Student: The target is the flagellar basal-body rod protein FlgF from Alphaproteobacteria.

Target sequence: METPWLISLSRQVALKREMDAVANNMANMNTPAYKAERMMFAEYLVRPQKDAPLSFVQDKGMMRDLRDGPLTNTGNPLDLALTGDGYFMVDTENGERYTRSGRFQLDADGQIINQLGQRVLSTAGQPISIPPGTANISIAPDGTVSAGTEVVGTIGVVNFENPRAMKREANNLYAAEAAPQPLAGASVLQGMLEESNVNAVQELTNMIEVHRAYAANQKVLQDEHDRLRRAIGQIIGPAR

Starting minibinder: MLTRDEIEAEVNELIEYMEEQVKKEATISNMYALIALRMLKKLKYKIGLKQFNSLFEYVKEFYLEVKPMNQ

Predicted complex (target, then binder):
Amino acid sequence: METPWLISLSRQVALKREMDAVANNMANMNTPAYKAERMMFAEYLVRPQKDAPLSFVQDKGMMRDLRDGPLTNTGNPLDLALTGDGYFMVDTENGERYTRSGRFQLDADGQIINQLGQRVLSTAGQPISIPPGTANISIAPDGTVSAGTEVVGTIGVVNFENPRAMKREANNLYAAEAAPQPLAGASVLQGMLEESNVNAVQELTNMIEVHRAYAANQKVLQDEHDRLRRAIGQIIGPAR
Amino acid sequence: MLTRDEIEAEVNELIEYMEEQVKKEATISNMYALIALRMLKKLKYKIGLKQFNSLFEYVKEFYLEVKPMNQ
Repeated sequence: METPWLISLSRQVALKREMDAVANNMANMNTPAYKAERMMFAEYLVRPQKDAPLSFVQDKGMMRDLRDGPLTNTGNPLDLALTGDGYFMVDTENGERYTRSGRFQLDADGQIINQLGQRVLSTAGQPISIPPGTANISIAPDGTVSAGTEVVGTIGVVNFENPRAMKREANNLYAAEAAPQPLAGASVLQGMLEESNVNAVQELTNMIEVHRAYAANQKVLQDEHDRLRRAIGQIIGPAR
Repeated sequence: MLTRDEIEAEVNELIEYMEEQVKKEATISNMYALIALRMLKKLKYKIGLKQFNSLFEYVKEFYLEVKPMNQ
């Protein structure tokens, strides 16, 4: 049986981690296609349940909410959204990375890039180039890119058996150790952008609740510390 | 009822106050109070005015419970 003091200290550590997770979610509420992260079973940190001990919360770690964010019609021809599962592929200096964010643009050479200048990959694993002077870029639901009437490539969309196993990296990119699987029948929506799935009001409310639990637990720890100091002082005698 | 700009102005004053408190003593409570105020500021145009005001009052109540102002 864990001592009540060690249980309270462990809860304090977990509450701080949840507060940090909430702050990170809020920092990304305007990041396209950002997926919120939470400690698993974080509600037990705020409102402990007899049948879900604190060690169970700590053992499960962080969980990414994979639900789609809202779609916004932006009208930009290189703002893309995916319906259902799937990820765009980008070529980075560290290898292939994956993202749900379809905020793309053209570089000076006419290649489709993300906001970091990383090249968006086709189904063939190649960058996609738009001929200079193209007035109209259309993107079909299967990801086929046309510059006017000329097909220039197909945007690669892939899936993974376990998306939660992918590591989130900076700039809302994901790294995967598992090989991607081509996503047959991927649906791409041109002129739309997936927003973050962070619910900003809920996140702020959760932050306040977690902080209240943290403050209350801190008082419990302080009261227990003071009780022990008084008991020791009675045995040892005046320390000051 | 305060306007969005008036609420933001009060939030900014509280942020400046908490930034000074964190510089003097970076306690966990001071840091999280500052984080909560900054999160509230990001909501200025994300929610309706009534909800923004209600959250502002809720954050102030939480913030005041951290400070010795119950005299």

Tutor: All structures and binding effects here are computed estimates that would need experimental confirmation.

Student: In the first round, what do p.Met39Ile and p.Leu43His, in the binder's second helix, do to binding?

Tutor: They are predicted to impair it. Neither the start nor this variant has a reliable placement on the target, so contacts cannot explain why.

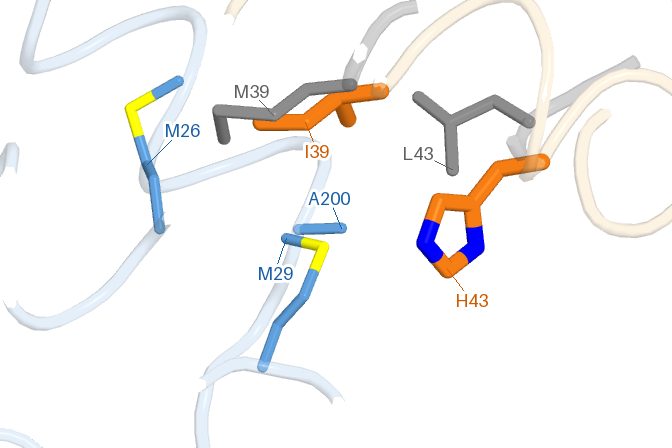
Mutations p.Met39Ile and p.Leu43His near target Met26, Met29 and Ala200, with the old binder overlaid on the new pose (old side chains gray, new orange, target blue). Each close-up shows one of several predicted models, with close polar atoms joined by dashes; only those that persist from model to model count as bonds in the text.

Student: Were the binder to carry p.Met39Gln alone, how would it fare?

Tutor: Likely worse than the start. A polar amide replaces a greasy side chain, and the modelled placement stays uncertain.

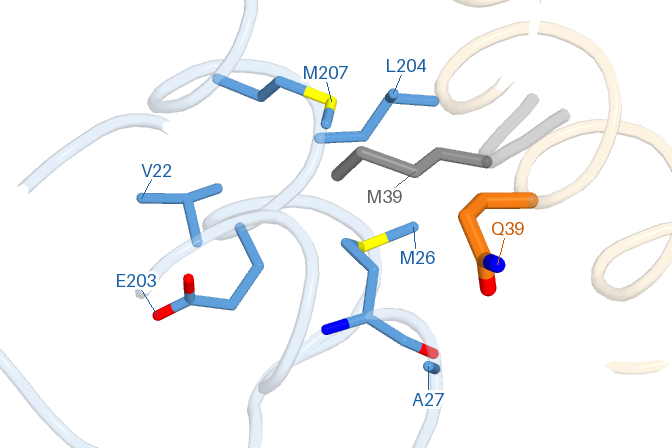
Mutation p.Met39Gln near target Met26, Leu204 and Met207.

Student: Is binding worse or better with p.Ala36Lys in helix 2 and p.Gln51Glu in helix 3?

Tutor: Worse, by prediction. Both add charge, but there is no dependable pose to interpret.

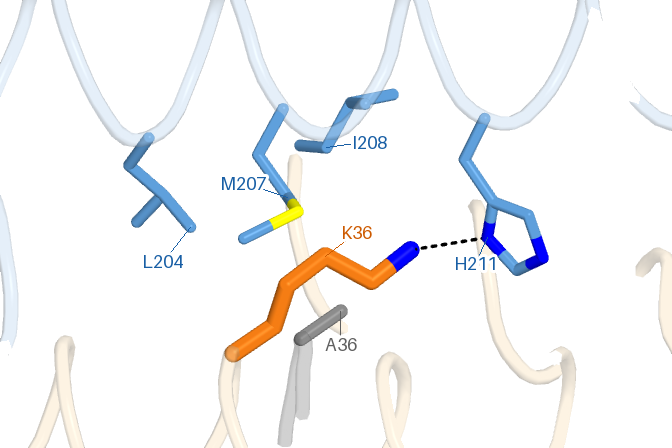
Mutation p.Ala36Lys near target Leu204, Met207 and Ile208.

Student: What do p.Gln51Phe and p.Glu61Leu do?

Tutor: They are expected to weaken binding. Helix 3 becomes more hydrophobic without the binder finding a clear site.

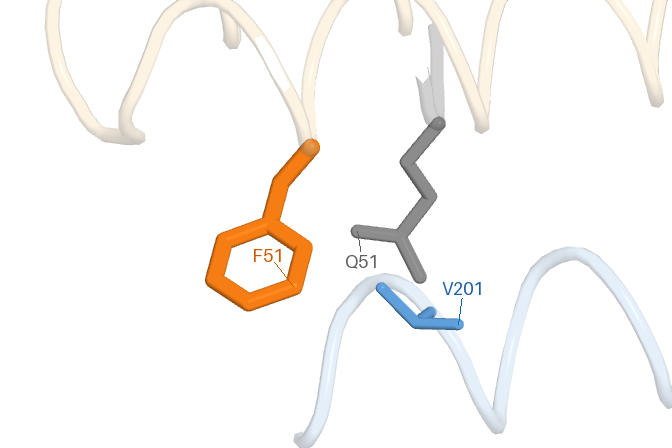
Mutation p.Gln51Phe near target Val201.

Student: How would p.Lys42Phe in helix 2 and p.Phe62His in helix 3 fare?

Tutor: Likely worse than the start. One position loses its charge and the other gains a polar ring, but their contacts remain unknown.

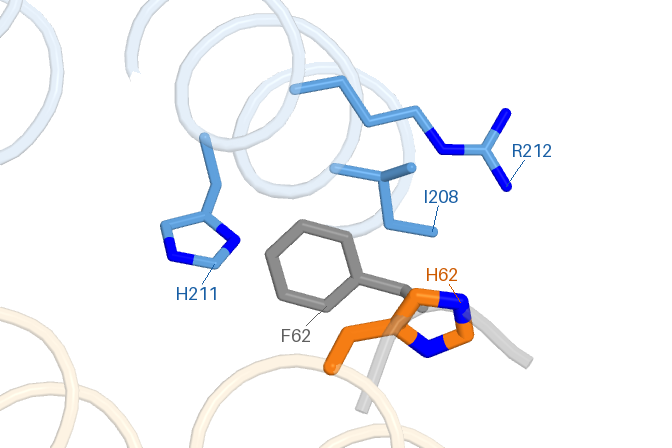
Mutation p.Phe62His near target Ile208, His211 and Arg212.

Student: Worse or better with p.Lys46Tyr, in the loop after helix 2, and p.Phe62Asn?

Tutor: Predicted worse, again without a trustworthy pose. The start remains the best design so far.

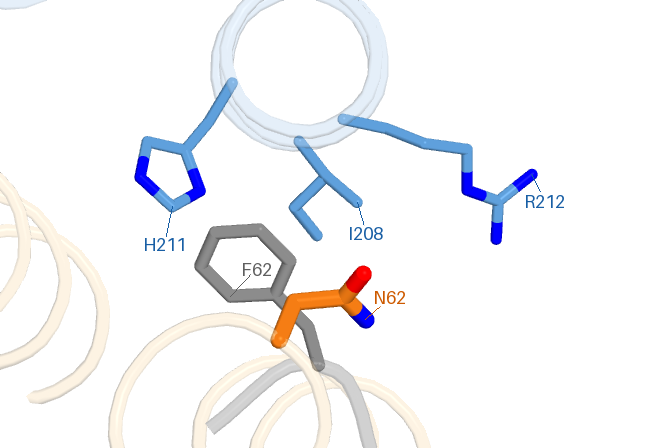
Mutation p.Phe62Asn near target Ile208, His211 and Arg212.

Student: What do p.Ser29Asp and p.Ile35Lys, both in helix 2, do?

Tutor: They enhance predicted binding, and both are kept. A credible pose emerges, in which binder Asp29 hydrogen-bonds to target His211 while binder Lys35 only grazes target Ala23. A carboxylate is a good partner for histidine and may help fix the orientation, though the two mutations cannot be judged separately.

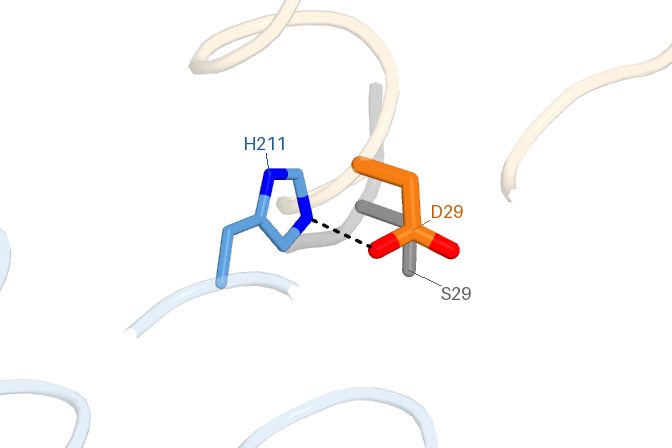
Mutation p.Ser29Asp beside target His211.

Student: How would p.Lys42Arg with p.Phe62Tyr fare against that design?

Tutor: Likely far better, so both carry forward. Like the lysine, binder Arg42 rests against target Met29, but its longer reach also allows a hydrogen bond to the backbone of target Met26. Binder Phe62 lies against target Ile208, His211 and Arg212; tyrosine keeps the first two and adds a hydrogen bond to His211. Binder Tyr58 also gains one to target Arg212. Adding polar links while retaining most packing plausibly explains the pair's gain.

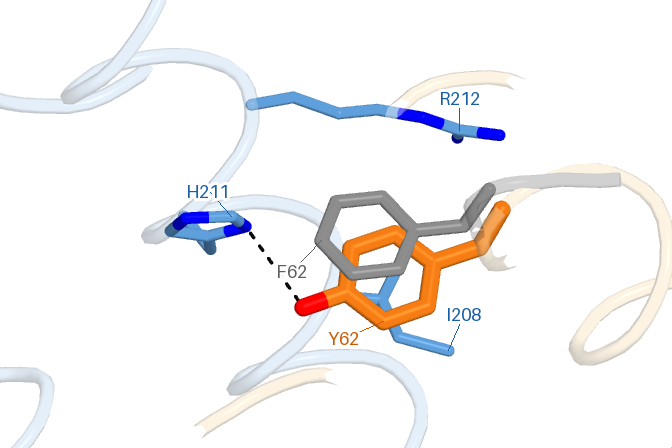
Mutation p.Phe62Tyr with target Ile208, His211 and Arg212.

Student: Is binding worse or better with p.Gln51Leu and p.Tyr58Val in helix 3?

Tutor: Worse, in the prediction. Binder Leu51 sits more snugly on target Val201 than glutamine does. But binder Tyr58 covers target Thr205 and Ile208 and hydrogen-bonds to Arg212, whereas the short valine only brushes Ile208. That loss probably outweighs the gain.

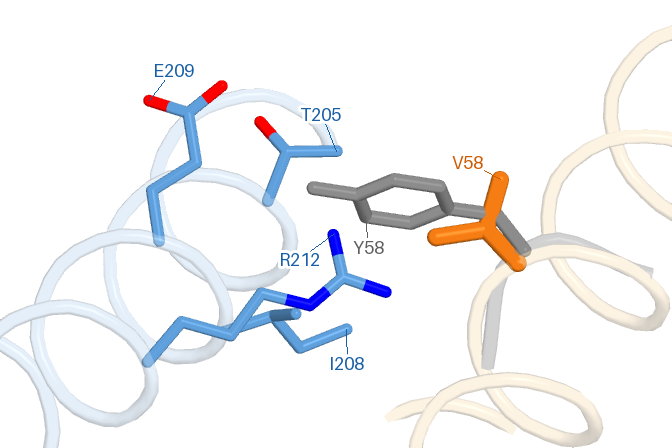
Mutation p.Tyr58Val with target Thr205, Ile208 and Arg212.

Student: What do p.Ile28Glu in helix 2 and p.Tyr62Phe do?

Tutor: They sharply impair predicted binding, and the pose becomes unreliable. A charge replaces binder Ile28, which nestles against target Lys16 and Tyr214, and position 62 loses the hydroxyl that bonds to target His211. An earlier design holds a pose with Phe62, so I suspect the glutamate contributes, but this round doesn't isolate it.

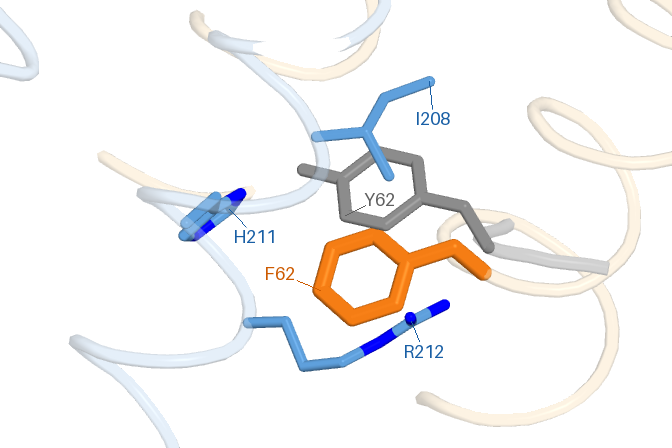
Mutation p.Tyr62Phe with target Ile208, His211 and Arg212.

Student: Were the binder to carry p.Leu43Met and p.Tyr58Arg, how would it fare?

Tutor: Likely far worse than the best design so far. Binder Met43 keeps leucine's contacts with target Met29 and Ala200, trading Val201 for Met26 and Leu204. Binder Arg58 hydrogen-bonds to target Thr205 but gives up the ring's packing and the bond to target Arg212. Positive charge near that arginine may also be unfavorable.

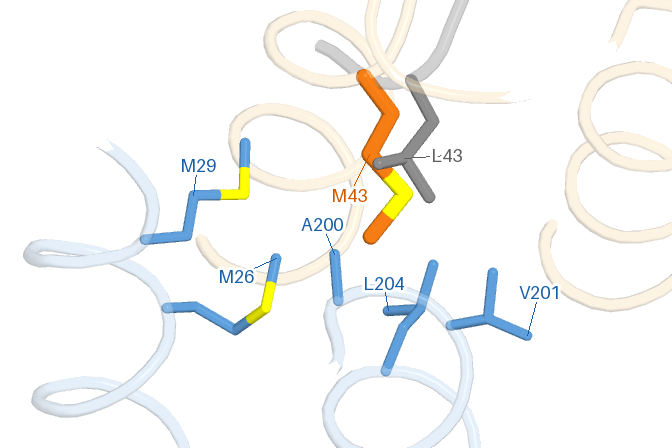
Mutation p.Leu43Met with target Met26, Met29, Ala200, Val201 and Leu204.

Student: Worse or better with p.Leu55Pro?

Tutor: Predicted far worse, with no dependable pose left. Binder Leu55 lies against target Val201 and Leu204. Proline shortens that hydrophobic reach and lacks the backbone NH a helix needs, so it probably distorts helix 3 too.

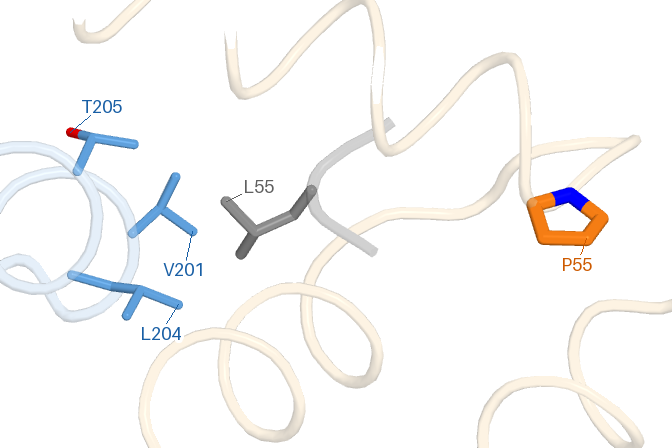
Mutation p.Leu55Pro, overlaid on the earlier design's pose, near target Val201, Leu204 and Thr205.

Student: What does p.Met39Gln do in the current best design?

Tutor: It leaves predicted binding about unchanged and is not kept. Glutamine preserves methionine's contacts with target Met26 and Leu204 but loses Met207, while binder Tyr32 gains a hydrogen bond to the backbone of target Met19. The same mutation is predicted to hurt the starting design, so this tolerance seems to depend on the rest of the binder.

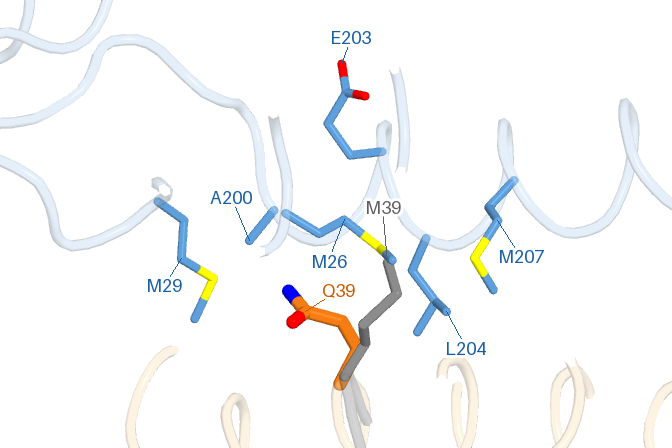
Mutation p.Met39Gln with target Met26, Leu204 and Met207.

Student: How would p.Tyr32Phe in helix 2 fare together with p.Tyr58Gln?

Tutor: Likely far worse. Binder Phe32 stays against target Met19 and His211 but loses tyrosine's contact with Met207 and its hydrogen bond to Asp20. Binder Gln58 scarcely reaches target Ile208 and Arg212. Every replacement of Tyr58 accompanies a predicted drop, which suggests it matters, though it never changes alone.

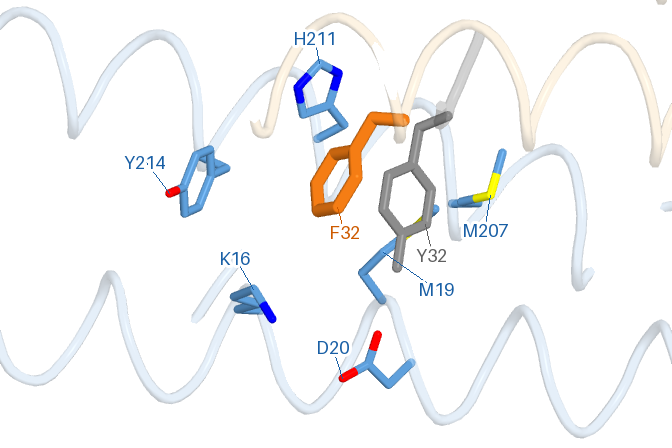
Mutation p.Tyr32Phe with target Met19, Asp20, Met207 and His211.

Student: Is binding worse or better with p.Ala36Val?

Tutor: Better, by prediction, and it is kept. Binder Ala36 hardly reaches target Leu204 and Met207, while valine packs against both and Ile208, apparently filling a hydrophobic gap. Nearby, binder Leu40 meets target Leu204, binder Met39 shifts from target Leu204 and Met207 toward Ala27, and binder Tyr32 switches its hydrogen bond from target Asp20 to the Met19 backbone.

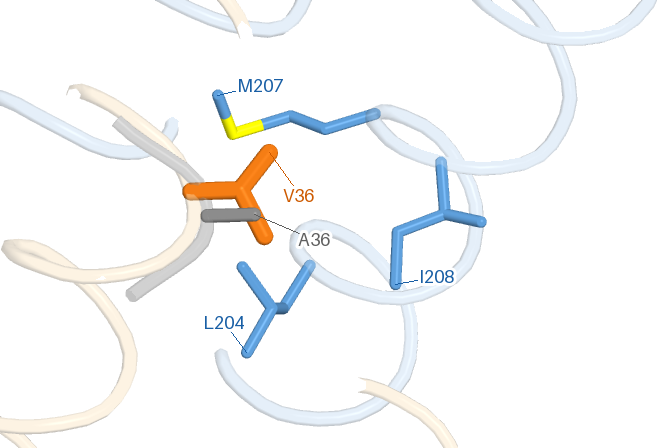
Mutation p.Ala36Val with target Leu204, Met207 and Ile208.

Student: Which design comes out best overall?

Tutor: The one carrying p.Ser29Asp, p.Ile35Lys, p.Ala36Val, p.Lys42Arg and p.Phe62Tyr. It is predicted to bind far better than the start, with a confidently modelled interface.

Final sequence: MLTRDEIEAEVNELIEYMEEQVKKEATIDNMYALKVLRMLKRLKYKIGLKQFNSLFEYVKEYYLEVKPMNQ

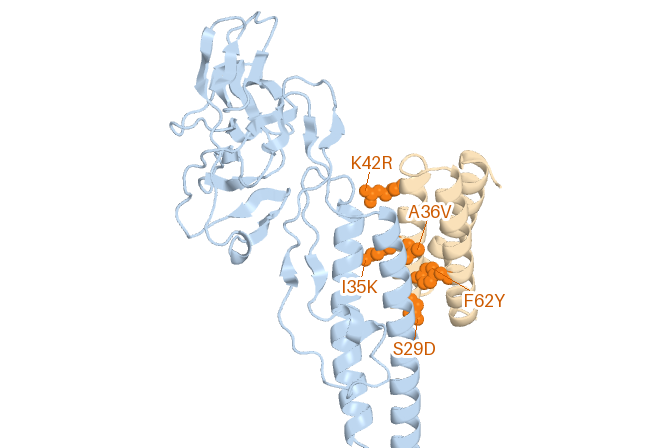
The whole final complex, with the target pale blue, the binder pale orange and side chains differing from the start as orange spheres.

Student: So what does this target want from a binder?

Tutor: The predictions favor a hydrophobic core presented by helices 2 and 3. Binder Val36, Leu40 and Leu55 gather around target Leu204, while binder Met39, Arg42 and Leu43 cover the patch around target Met26 and Met29. Binder Ile28 meets target Lys16 and Tyr214.

They also favor tyrosines that both pack and hydrogen-bond: binder Tyr32 with target Met19, binder Tyr58 with target Arg212, and binder Tyr62 with target His211. Further polar links join binder Asp29 to target His211, binder Lys46 to target Asn30, and binder Glu65, through a salt bridge, to target Arg212.

They argue against proline at binder position 55 and, less firmly because those mutations come in pairs, against replacing the tyrosines or putting charge at positions 28 and 36.